Side-chain recognition between a minibinder and fission yeast protein C338.12

Target, uncharacterized protein C338.12 of Schizosaccharomyces pombe: MSQKSYIVQLKDSVDPASMDKIKSDLEASGAKIGHTYDTVFKGFSVSLPENAVDALSAHPEIQHFEPDQEMHTMKKD

Starting minibinder, 94 residues: SRKVLRFFRFVYRKLKRKFELPKDFVNAYERFLERLEELESEPKYRRIYRKYREDILVLVTLAFRLLNGKSKRSFEELALLLRRLVALIEKAMA

Predicted starting complex, target first:
């Protein structure tokens, strides 16, 4: 099953404990959490198997998510 | 030299060519380019650059997605994020 990488943005109102719970729920679905963003927006990068992408839609705290293939390439710089 | 500044400049040149950019976005992007140039060129800012590197990388990814028509964010939304990061960088530089 191929992995897809995403940038996940949470609502600005989400606290750190709720963010940690969302990360844990995603990890239970097979996700690997990358970097946590808490400076310009609250969120994280994540790698998910394709069959688990629907898990991102299950969290109302997630305001937006989108693919990040370009991010992965630049991190190797 | 660092690939990140070069890529931000590349994306900006293409954005200017492809779109009629709002003034607020132009101002935010250009101020960010100035701060990023300082971060990459001046060793005294190495800790600041390291601290914000992942935030910088995510913003260029978002800018690139806007260029390619793949993002649902507006230029104003990205300008807000750029201004937030610039403010933090400038505070740390002070």

The site combined a nonpolar surface, formed by target I7, Y37, V40, F41, M71 and M74, with acidic residues including D12, E66 and D68. The binder's third helix covered much of this surface, its first helix reached target M74, and its fourth lay against the target loop bearing T39 and V40. All structures and changes in binding described here were computed predictions, not experimental observations.

1. The first mutant combined F7->I and S71->Y, and came out level with the starting design in the prediction. Binder F7, in the first helix, had rested on target M74, while loop residue S71 had grazed target E66. The mutant could not be placed reliably on the target, so its contacts offered no explanation. Neither mutation was kept.

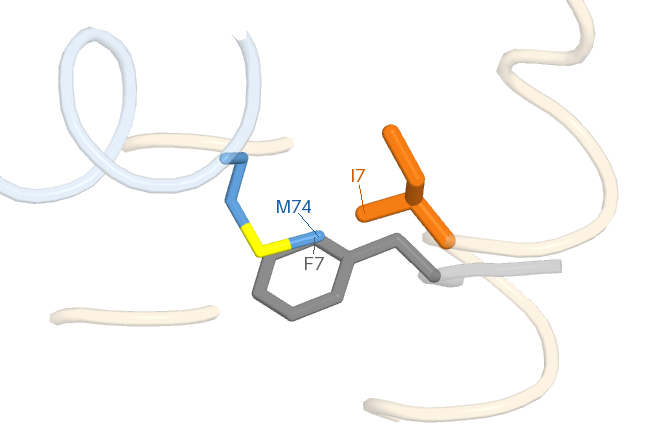
Binder F7->I beside target M74, with the old side chain gray, the new one orange and the target's residues blue. Throughout, dashed lines are the polar contacts of just the one model drawn; the text follows the consensus of the predictions, so the two can differ.

2. With R84->D in the fourth helix, the modelled interaction got weaker. The arginine had formed a salt bridge with target D12 and a hydrogen bond to the backbone of target V40. The new arrangement was uncertain, but a short, negative aspartate could supply neither interaction and might repel D12. Arginine stayed.

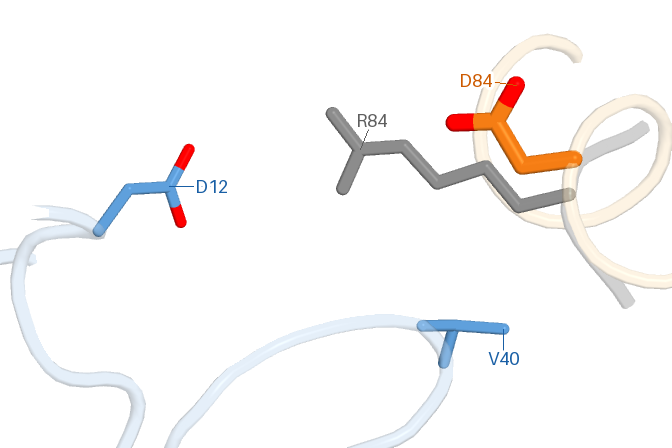
Binder R84->D with target D12 and V40.

3. The pair L81->R and M93->A, both in the fourth helix, came out behind in the prediction and was dropped. Binder L81 had lightly touched target V40, whereas M93 had no lasting contact. A charge beside the nonpolar valine may have been costly, although no dependable structure emerged and this mutant could not separate the two effects.

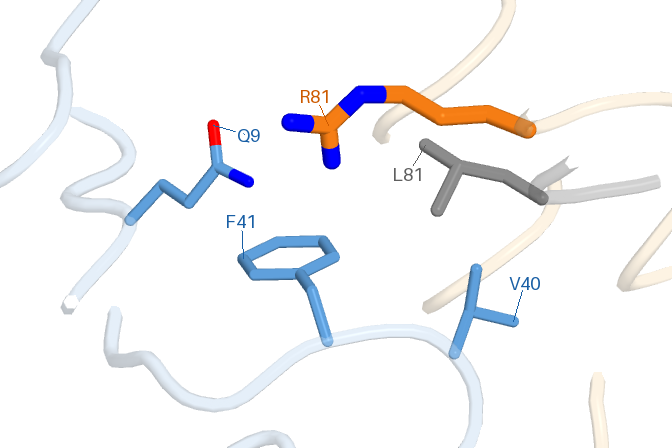
Binder L81->R near target Q9, V40 and F41.

4. L57->I, in the third helix, left the modelled interaction about as strong as before. Leucine had lain against target M71 and K75, and isoleucine lay against M71 and M74 instead. Elsewhere, salt bridges to target D77 appeared while some packing was lost. The exchange seemed an even one and was not adopted.

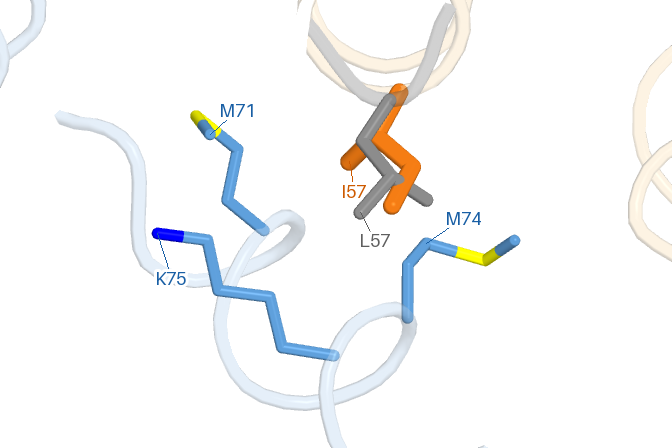
Binder L57->I with target M71, M74 and K75.

5. Together, F10->R and L81->S came out slightly ahead in the prediction and gave the best design so far. Binder position 10, in the first helix, had no steady partner before or after. Serine 81 sat against target V40 and hydrogen-bonded to its backbone, where leucine had only brushed it, and binder D55 and L59 also settled onto V40. A closer fit around this loop may have helped, but neither mutation could be credited alone.

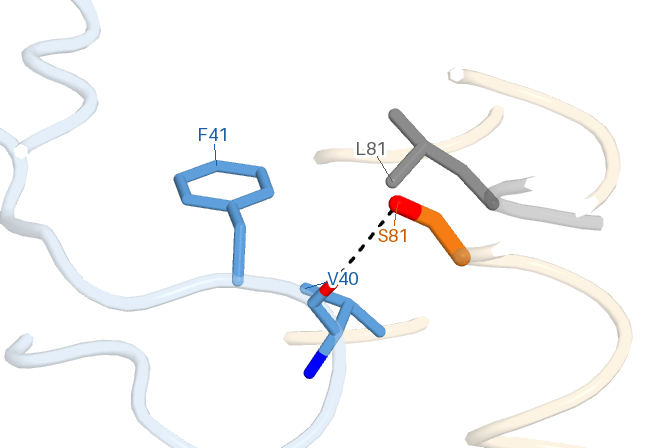
Binder L81->S beside target V40 and F41.

6. The modelled interaction weakened with L85->V, and leucine was retained. From the fourth helix, it had packed against target V40. The shorter valine may have failed to reach that residue, and its branching also suits a helix less well, but the mutant's placement was too uncertain to tell.

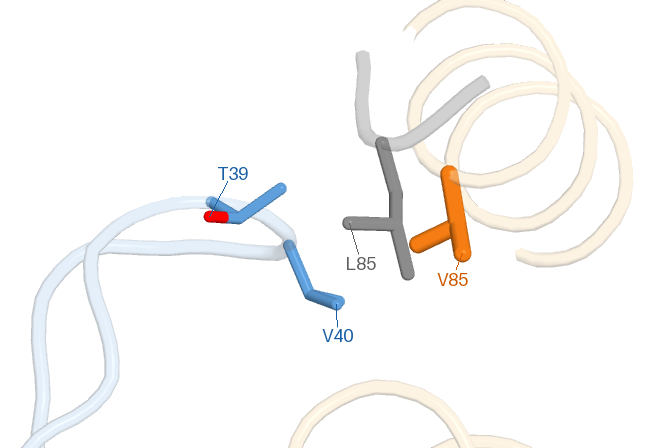
Binder L85->V with target T39 and V40.

7. A mutant carrying K72->Y and E77->H fell far behind the best design so far in the prediction and was discarded. Binder K72, in a loop, had skimmed target strand residues H64, F65 and E66, and binder E77, in the fourth helix, had skimmed target Q63 and H64. Such light contacts did not explain so large a loss, and no reliable arrangement was found for the mutant.

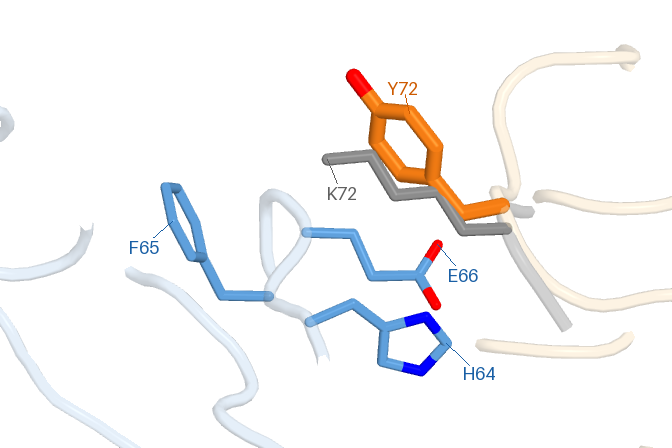
Binder K72->Y alongside target H64, F65 and E66.

8. S81->M made no appreciable difference to predicted binding, so serine stayed. Methionine gave up the hydrogen bond to the backbone of target V40 but packed against both V40 and F41. Added nonpolar contact may have offset the lost bond, which suggested that neither that bond nor a small side chain was essential here.

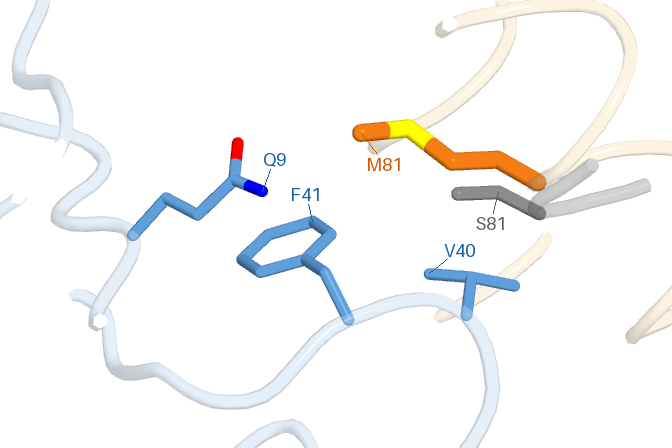
Binder S81->M near target Q9, V40 and F41.

9. With L57->R, the modelled interaction got stronger, and the mutation was carried forward. Binder L57 by then had no steady target contact, whereas arginine formed a salt bridge with target D68 and a hydrogen bond to the backbone of target Q69. Its length and charge probably reached polar partners that leucine and isoleucine could not use. The binder also shifted, bringing its first helix against target M71 and M74, which may have contributed.

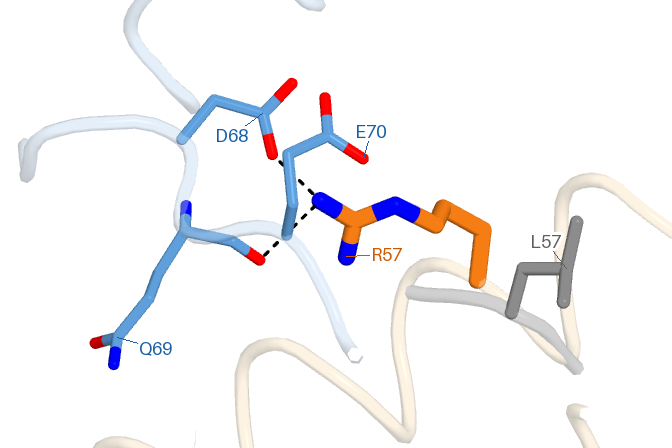
Binder L57->R with target D68, Q69 and E70.

10. R73->V and L80->K jointly came out ahead in the prediction, and both were kept. Binder loop residue R73 had already lost its starting contacts, and valine only grazed target Q9, H64 and E66. In the fourth helix, lysine 80 replaced an unengaged leucine and formed a salt bridge with target D12. That charge pair was a plausible contributor, though its effect was not isolated. The binder moved again, its E54 gaining a hydrogen bond to target Y37 while its first helix lost packing on target M74.

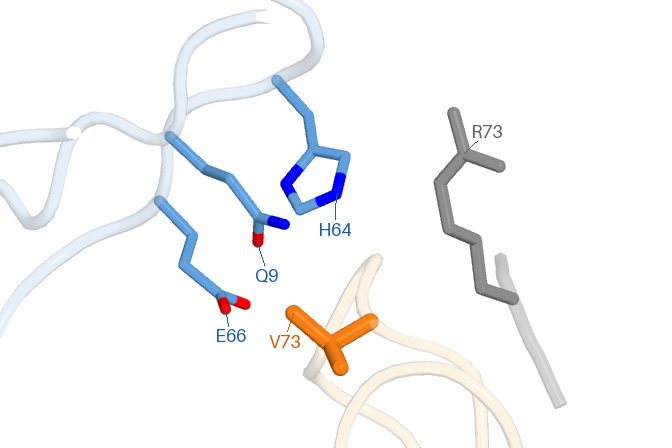
Binder R73->V with target Q9, H64 and E66, the old binder superimposed on the new pose.

11. The K14->R mutant finished even with the best design so far in the prediction and was set aside. Lysine, in the first helix, had no persistent partner, and arginine only just reached target D77. Keeping the same charge at the rim of the interface apparently changed little.

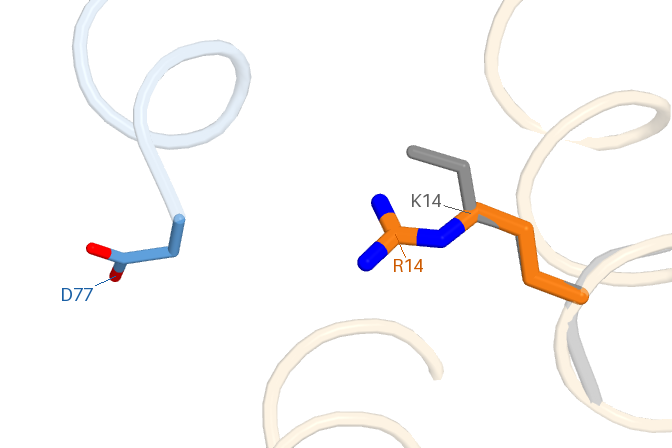
Binder K14->R near target D77.

12. Combining R53->K with L62->Q in the third helix made the modelled interaction much weaker, and neither was retained. Binder position 53 had no stable contact in either form. L62 had packed against target E66, whereas glutamine made only glancing contact with target Q9 and F41, and binder D55 and S81 lost their packing on target V40. A polar amide beside a nonpolar surface was the likelier cause, although the paired mutation left this unproven.

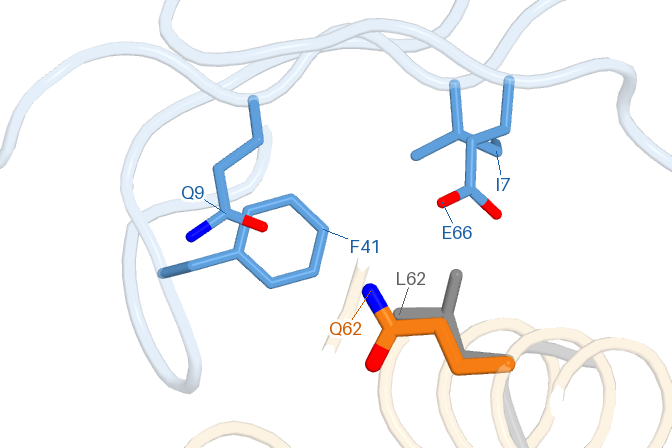
Binder L62->Q among target I7, Q9, F41 and E66.

13. V4->Y, in the first helix, came out ahead in the prediction and joined the best design so far. Valine had scarcely reached target M71, but tyrosine packed against it, and binder F7 gained contact with target K75. The larger aromatic side chain probably closed a gap and offered a broad face to the flexible methionine.

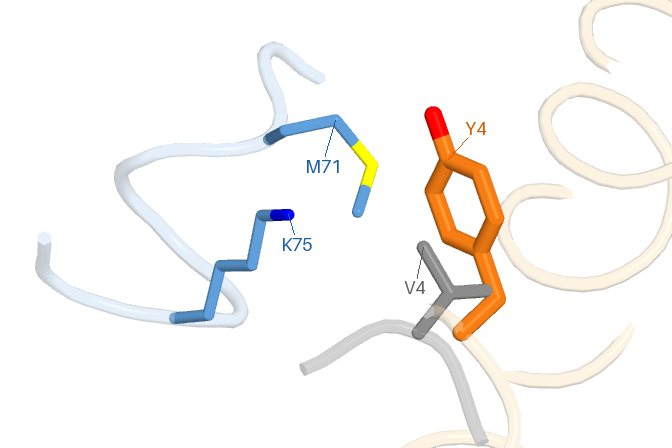
Binder V4->Y with target M71 and K75.

14. The prediction put L62->Y behind, so leucine remained. Both side chains contacted target I7, F41 and E66, but with tyrosine, binder R65 lost packing on target E66 and P67, and binder T61 lost it on target Q69. The bulkier, more polar side chain may have unsettled its neighbours at a cost that new first-helix contacts did not repay.

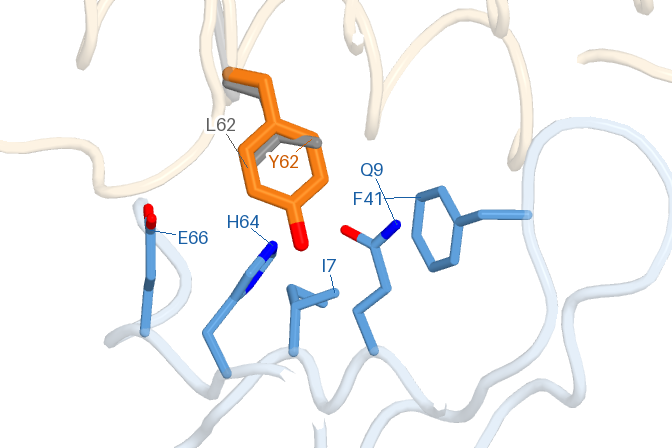
Binder L62->Y among target I7, Q9, F41, H64 and E66.

15. V60->G, in the third helix, gave a weaker modelled interaction and was not kept. Valine had rested on target M71, while glycine hardly reached target M74, and binder L62 lost its hold on target I7 and F41. Removing the side chain probably cost packing, and glycine may also have loosened the helix.

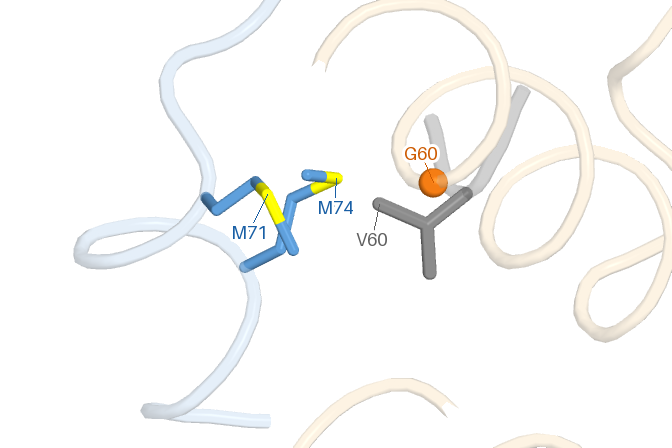
Binder V60->G with target M71 and M74.

16. After L88->A in the fourth helix, the modelled interaction got stronger, and alanine was adopted. Leucine had lain against target T39. Alanine touched it only lightly, while binder R84 now packed there. The smaller residue may have made room for the arginine to settle against the target loop.

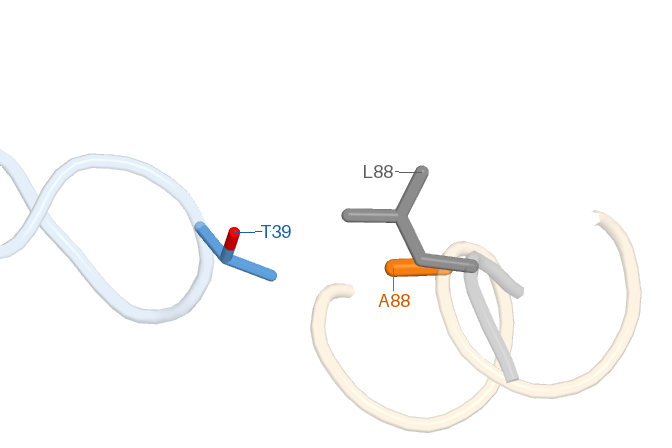
Binder L88->A beside target T39.

17. M93->A on its own left predicted binding essentially unchanged, and methionine stayed. Neither residue, near the end of the fourth helix, made regular contact with the target. This pointed to L81->R as the cause of the third mutant's loss, although the surrounding design had since changed.

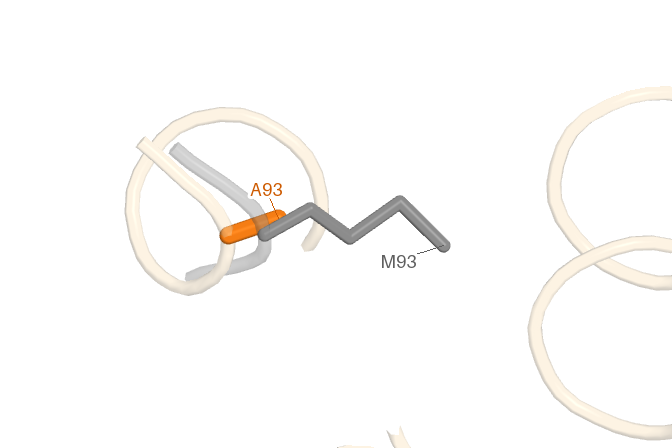
Binder M93->A, with no target residue close enough to be drawn.

The best design overall was the sixteenth mutant, which came out far ahead of the start in the prediction and had a confidently modelled interface. It carried V4->Y, F10->R, L57->R, R73->V, L80->K, L81->S and L88->A.

Final sequence: SRKYLRFFRRVYRKLKRKFELPKDFVNAYERFLERLEELESEPKYRRIYRKYREDIRVLVTLAFRLLNGKSKVSFEELAKSLRRLVAAIEKAMA

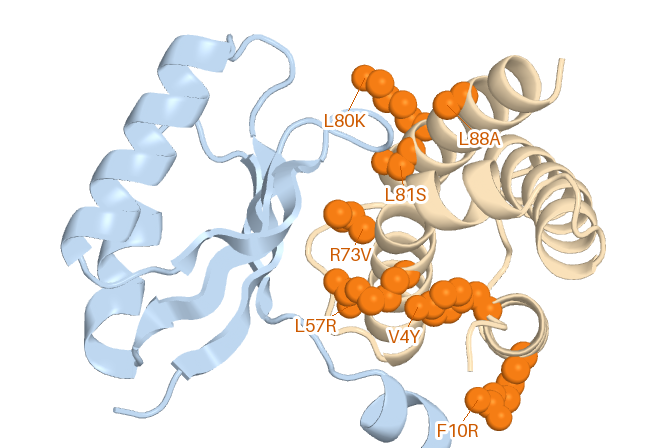
The final complex, with the target pale blue, the binder pale orange and the side chains that differ from the start as orange spheres.

The predictions favored a nonpolar centre bordered by positive charges. Binder V58 and L62 covered target I7 and F41, binder L59 and L85 met target V40, and the aromatic binder residues Y4 and F7 lay on target M71. Around them, long basic side chains paired with the target's acids: binder R57 with D68, R65 with E66, and both K80 and R84 with D12. Binder K72 and E77 hydrogen-bonded to the target strand running from H64 to E66. Beside the target's T39 and V40, alanine was preferred to leucine at binder position 88, while serine and methionine served about equally at 81.

The predictions disfavored an acid at binder position 84, a shorter side chain at 85, glycine at 60 and tyrosine at 62. On the less direct evidence of paired mutations, they also argued against glutamine at 62, arginine at 81, and replacing binder K72 and E77 together with ring-bearing side chains.